# Shaping a minibinder against ApaG

The target, the Co2+/Mg2+ efflux protein ApaG from Gammaproteobacteria: MQLSNLISVQVNSNFIEQREADNQTLYVFGYHITIVNNSNEPVQLLRRHWLITDSDGNQSEVEGEGVVGLQPTIEANGEFQYSSGSTFKTQVGTMQGKFMMVDATGQPFDVAIEPFLLADSTMIH

The starting binder, 67 residues long: QPFRIHFDTKEELLEFIKKLALIEQELIKSAGGSKEAQEIIERLFDLRIQDALDFMEEHGVDEFPFD

Predicted starting complex, target first:
């Protein structure tokens, strides 16, 4: 079984607020991510890659080093949690992507992040 | 109105975000299940988000930060 299959990513998201800026409305969301290392070796998160899609179908990509300024090492059978935020021009959107990690020997591997919904709970019928 | 910290540069904001993230990690390790720790973590997160939003508005809209 590949190491990437032993790293689980759980996301919980929430609507934070609607904000008016420069004659446009922005919708602010938070998301909390839990990364669980179910393997018997440490792994290190080095980079992130996001594909962001709003409800108008507009897409953007974000790639960068670490998360929240950190490149955490997640010990064998350990976990790492963090929260971040996003802004959308629409009331609903999605994020998906990957974490780019290295194993204990420095060998790179990717962990996929399945698409998750960003929406005001009042919008869910 | 809640207290907000003003940043002149993106580098200053990112360093502040990192400092808050380190504090949050320590709270999770030492007292992650307590109501007091969770309230502090929520306040630190809200501060970070609001300060980032204020910076974006002041300096023009850059997408910031999808961590």
């Amino acid at each position: 079984m590949q190491l990437s299959n032993l790293i689980s990513v759980q996301v919980n998201s929430n609507f934070i607020e609607q904000r008016e800026a420069d004659n446009q409305t922005l919708y602010v969301f938070g998301y909390h991510i839990t990364i669980v290392n179910n393997s018997n070796e440490p792994v290190q998160l080095l980079r992130r890659h996001w594909l962001i899609t709003d409800s108008d179908g507009n897409q953007s990509e974000v790639e960068g080093e670490g998360v929240v300024g950190l490149q955490p090492t997640i010990e064998a059978n350990g976990e790492f949690q963090y929260s971040s935020g996003s802004t959308f021009k629409t009331q609903v959107g999605t994020m998906q992507g990957k974490f780019m990690m290295v194993d204990a020997t420095g060998q790179p591997f990717d962990v996929a992040i399945e698409p998750f919904l960003l929406a005001d709970s009042t919008m869910i019928h | 109105q809640p207290f907000r910290i003003h940043f002149d540069t993106k580098e200053e904001l990112l360093e502040f975000i990192k400092k808050l993230a380190l504090i949050e990690q320590e709270l999770i390790k030492s007292a992650g299940g307590s109501k007091e720790a969770q309230e502090i973590i929520e306040r630190l997160f809200d501060l970070r988000i609001q300060d980032a939003l204020d910076f974006m508005e002041e300096h023009g809209v850059d997408e910031f930060p999808f961590d």

The site is mostly strands, with a few adjoining loop residues. Binder helix 1 lies against target V68, G69, L70, F80 and Q81. Helix 2 meets target I16, E17, R19, V28, S83 and S84, and the binder's C-terminal loop reaches target R48, I52 and V62.

All structures here are predictions, and every statement about binding rests on scoring their interfaces, not on measurement. Each candidate makes one change to the reference, the best design so far.

## 1. What does I28R do in helix 1?

The candidate ranks better. Binder I28 only grazes target Q81, whereas arginine lies against it and forms a hydrogen bond. A long side chain with a polar tip probably suits this glutamine better than a short, greasy one. Binder F45 also gains contact with target H32. R28 joins the reference.

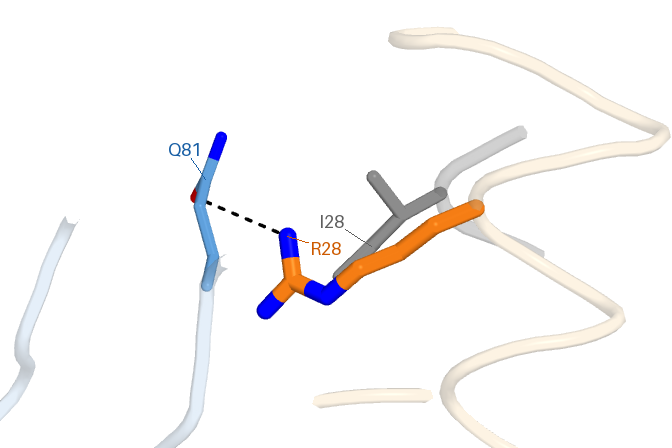
I28R beside target Q81, with the old side chain gray, the new one orange and target residues blue. In every panel, a dashed line is a polar contact in that particular model; the description keeps to bonds found in a majority of the models.

## 2. How does L22E fare in helix 1?

Computed binding goes up, and E22 is kept. Binder L22 rests on target L70, which glutamate scarcely reaches, so the local contacts do not explain the gain. Farther away, binder F66 replaces F64 against target G85 and S86.

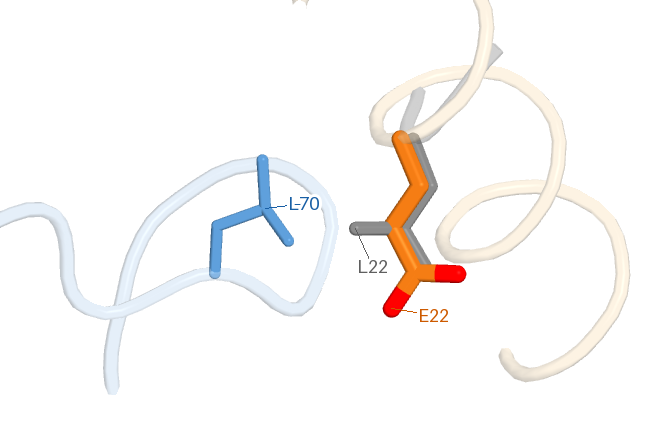
L22E with target L70.

## 3. What follows from E57W in helix 2?

This candidate is inferior by the score. Binder E57 forms a salt bridge with target R19, while tryptophan leans on target E20 and A21 instead. The new packing apparently cannot repay the lost charge pair, though binder D67 also loses its salt bridge to target R48. E57 stays.

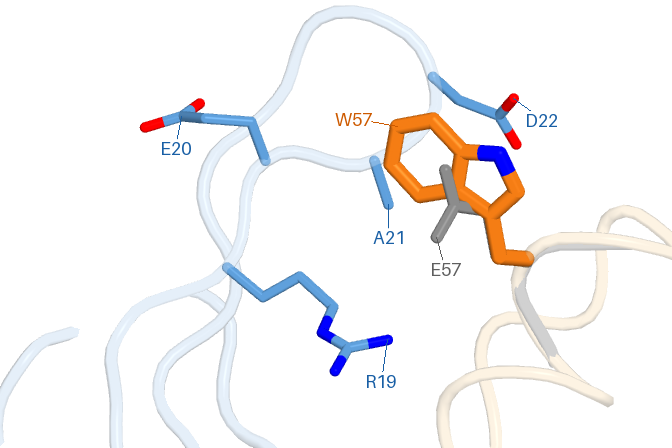
E57W with target R19, E20, A21 and D22.

## 4. Where does Q25L leave the design?

It ranks far worse. In helix 1, binder Q25 lies against target F80 and hydrogen-bonds to the backbone of target Q81. Leucine preserves the packing but has no polar group for that bond, the likely reason for the drop. The reference keeps glutamine.

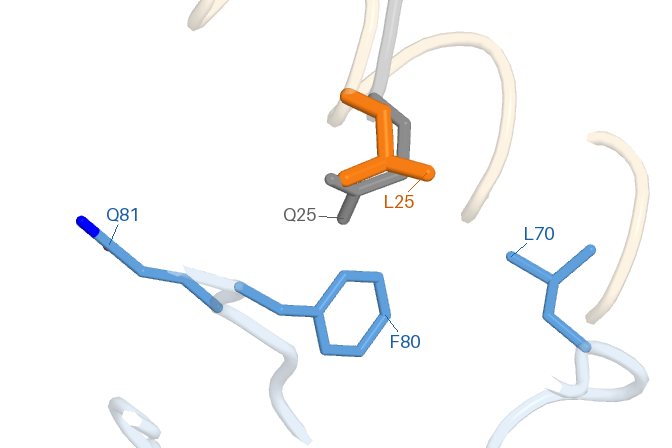
Q25L with target L70, F80 and Q81.

## 5. What does F66N do in the C-terminal loop?

The ranking is about the same, so F66 remains. Phenylalanine covers target G85 and S86. Asparagine hydrogen-bonds to target S86, touches I52 and V62, and bonds through its backbone to target R48. Meanwhile binder F64 moves onto target G85, S86 and T87, so one arrangement seems to substitute for another.

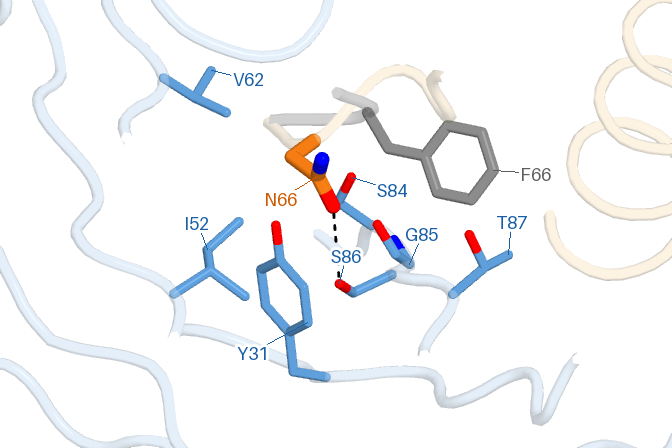
F66N with target residues including I52, V62, G85 and S86.

## 6. How does Q50V affect helix 2?

The change is predicted to diminish binding sharply and is dropped. Binder Q50 hydrogen-bonds to target E17 and R19, whereas valine merely touches E17. The pose shifts, bringing new bonds to target N14 but breaking the one from binder R48 to target S83. Glutamine's amide, both donor and acceptor, probably helps position the helix.

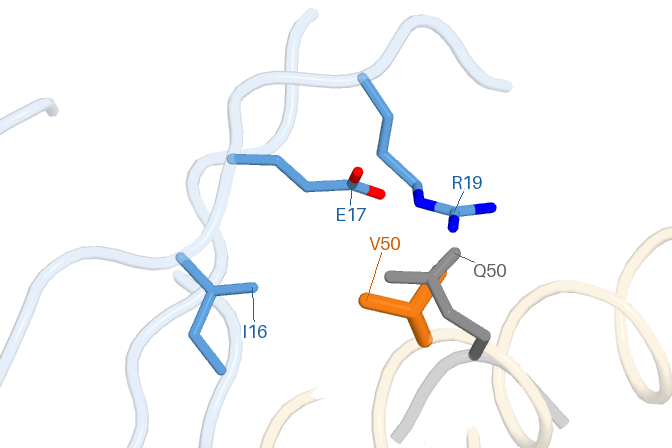
Q50V with target I16, E17 and R19.

## 7. What happens with P65W in the loop?

By the score, the candidate is far inferior. Binder P65 sits against target V62, but with tryptophan the prediction finds no reliable placement for the binder. Extra bulk or the loss of proline's backbone restraint could be responsible. Proline is retained.

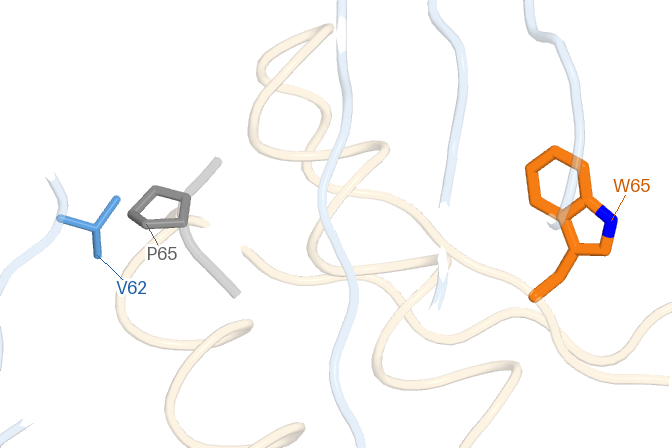
P65W laid onto the reference's pose, with target V62.

## 8. What comes of I49L in helix 2?

Computed binding goes down. Binder I49 contacts target I16, and leucine reaches both I16 and V28. Elsewhere, binder F45 leaves target H32, and binder F66 leaves target G85 and S86. The different branching may disturb neighbouring packing, although the contacts give no clear cause. I49 stays.

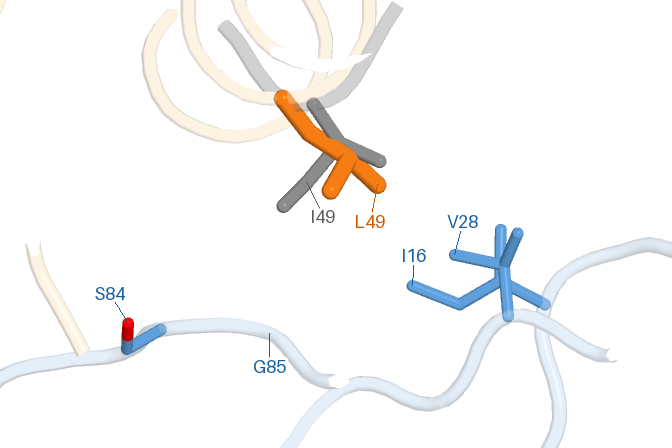
I49L with target I16, V28, S84 and G85.

## 9. How does R48Q fare in helix 2?

It ranks far worse and is set aside. Binder R48 hydrogen-bonds to the backbone of target S83, and the glutamine variant yields no trustworthy binding arrangement. Glutamine can also donate hydrogen bonds, so arginine's reach or charge may be what matters.

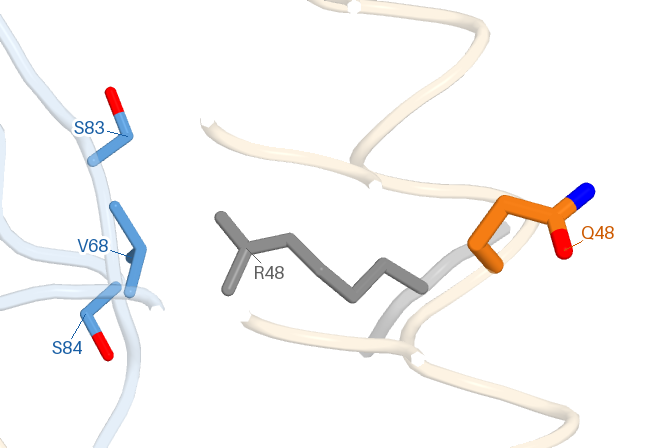
R48Q laid onto the reference's pose, with target V68, S83 and S84.

## 10. What does E22N do in helix 1?

Asparagine is inferior by the score, and E22 remains. Both side chains only brush target L70, so the contacts offer no explanation. Asparagine is shorter, uncharged and less comfortable in a helix, and any of these could count.

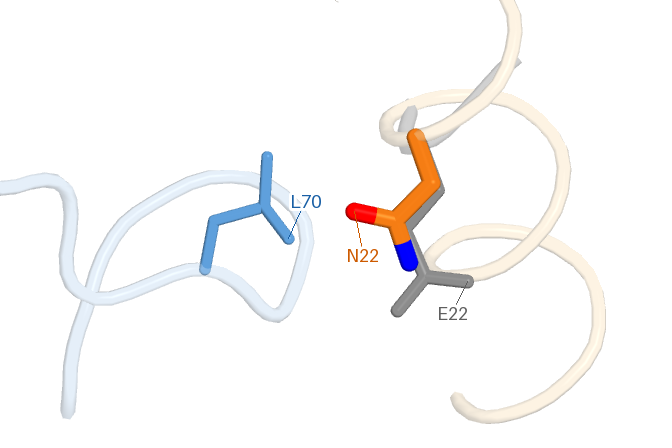
E22N with target L70.

## 11. What is the effect of F66L in the loop?

Computed binding falls steeply. Binder F66 lies over target G85 and S86, but with leucine no dependable pose emerges. Since asparagine is tolerated, an aromatic ring is not essential. Perhaps the position needs either flat packing or a side-chain hydrogen bond, and leucine supplies neither. F66 stays.

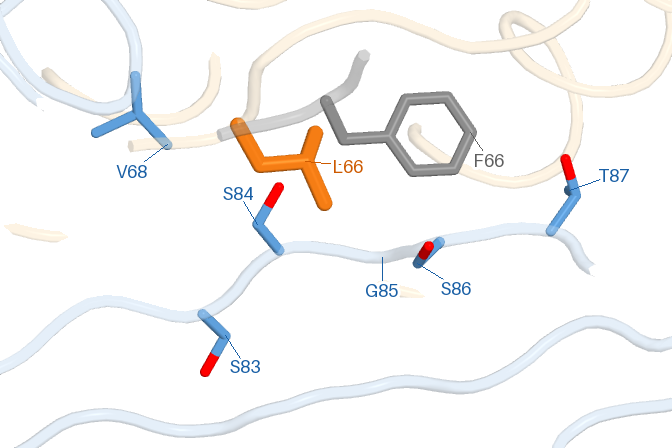
F66L laid onto the reference's pose, with target residues including S84, G85, S86 and T87.

## 12. Where does E22D leave the design?

This candidate ranks worse, so glutamate is kept. Aspartate likewise makes little contact with target L70, and binder K18 newly touching L70 does not rescue it. With the charge preserved, charge alone cannot explain glutamate's advantage. Its length or helix preference would fit the results for both aspartate and asparagine.

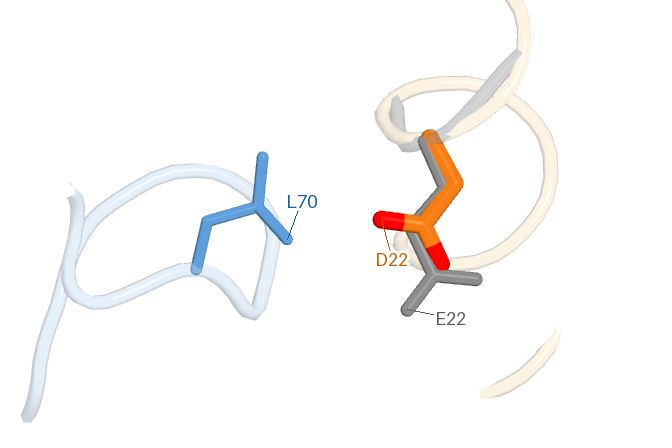
E22D with target L70.

## 13. What follows from F45I in helix 2?

A large loss of binding is predicted. Binder F45 spans target I16, H32, S83 and S84, while isoleucine keeps only S83. Binder R48 also loses its bond to the target S83 backbone. A smaller, β-branched side chain seems unable to cover this stretch of strands. The reference is unchanged.

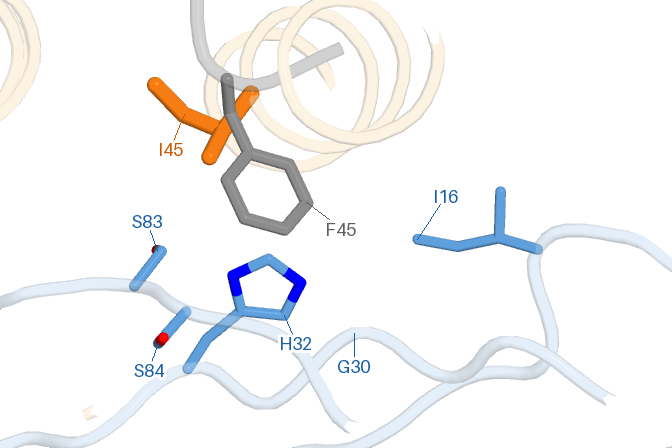
F45I with target I16, G30, H32, S83 and S84.

## 14. How does E63D affect the loop?

Computed binding hardly moves. Neither side chain holds a lasting contact with the target, which may be why shortening it matters little. Binder F64 replaces F66 against target G85 with no evident benefit, and E63 is retained.

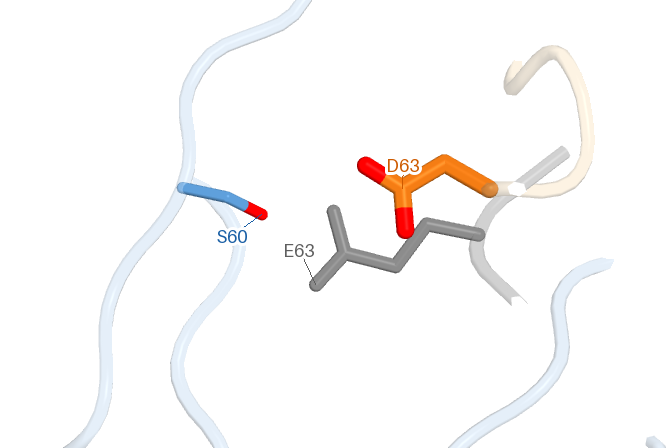
E63D with target S60.

## 15. What does D67P do at the C-terminus?

It is predicted to boost binding, and P67 enters the reference. Binder D67 makes backbone hydrogen bonds to target Y31, W50, Y82 and S84, plus a salt bridge to target R48. Proline gives these up, resting on target I52 and V62 and bonding to target R48 through its backbone.

Binder M56 also gains target T87, binder D62 gains target K89, and binder F64 takes over target G85 from F66. The benefit may come from a nonpolar ring meeting nonpolar side chains, from the resettled loop, or from both.

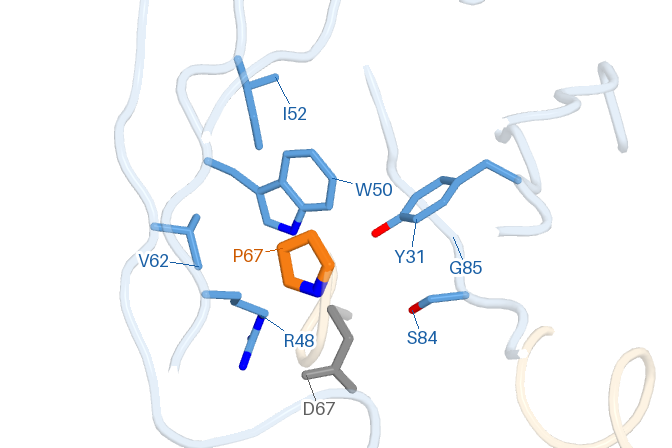
D67P with target residues including R48, W50, I52 and V62.

## 16. What comes of F45L in helix 2?

The candidate is inferior by the score, and F45 stays. Leucine holds target S83 and S84 but loses I16, while binder M56 slips off target T87. Isoleucine also loses target I16, which suggests that phenylalanine's broad ring is needed to span the patch.

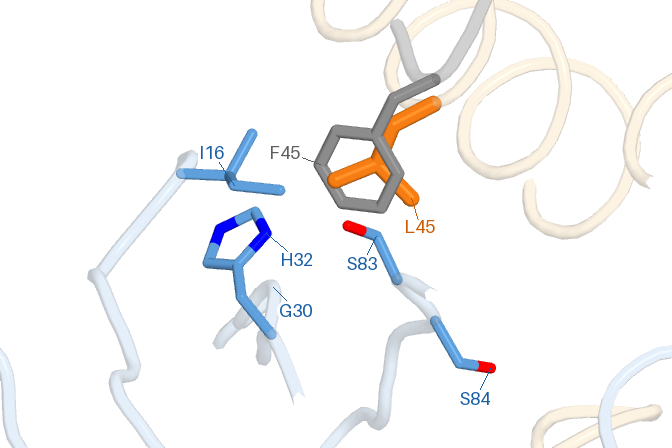
F45L with target I16, G30, H32, S83 and S84.

## The resulting design and its lessons

The best design carries L22E/I28R/D67P. It ranks far better than the start, and its interface is predicted with confidence.

Its sequence: QPFRIHFDTKEELLEFIKKLAEIEQELRKSAGGSKEAQEIIERLFDLRIQDALDFMEEHGVDEFPFP

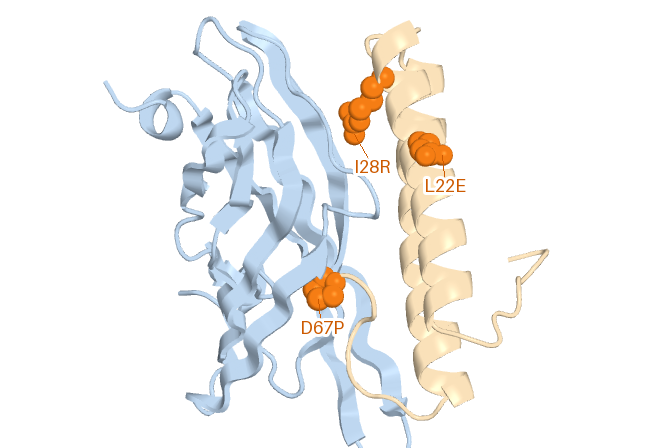
The whole final complex, with the target pale blue, the binder pale orange and side chains that differ from the start as orange spheres.

On helix 1, the predictions favor long polar side chains facing target Q81: Q25 for its backbone and R28 alongside it. At binder position 22, glutamate outranks leucine, asparagine and aspartate, for reasons the contacts leave open.

On helix 2, they favor aromatic F45 across target I16, S83 and S84, with I49 beside it and binder R48 bonded to the target S83 backbone. Around target E17 and R19, they favor the amide of binder Q50 and an acid at position 57. Binder D54 also pairs with target R19, but is untested.

In the loop, the predictions favor proline at 65 and 67, with P67 against target I52 and V62. Binder F64 covers target G85 to T87 in the final model. Position 63 accepts either acid, and position 66 accepts phenylalanine or asparagine, both tested before D67P.

The changes to avoid, by these predictions, are nonpolar replacements at binder positions 25, 50 and 57, smaller aliphatic side chains at 45, glutamine at 48, tryptophan at 65, and leucine at 49 or 66.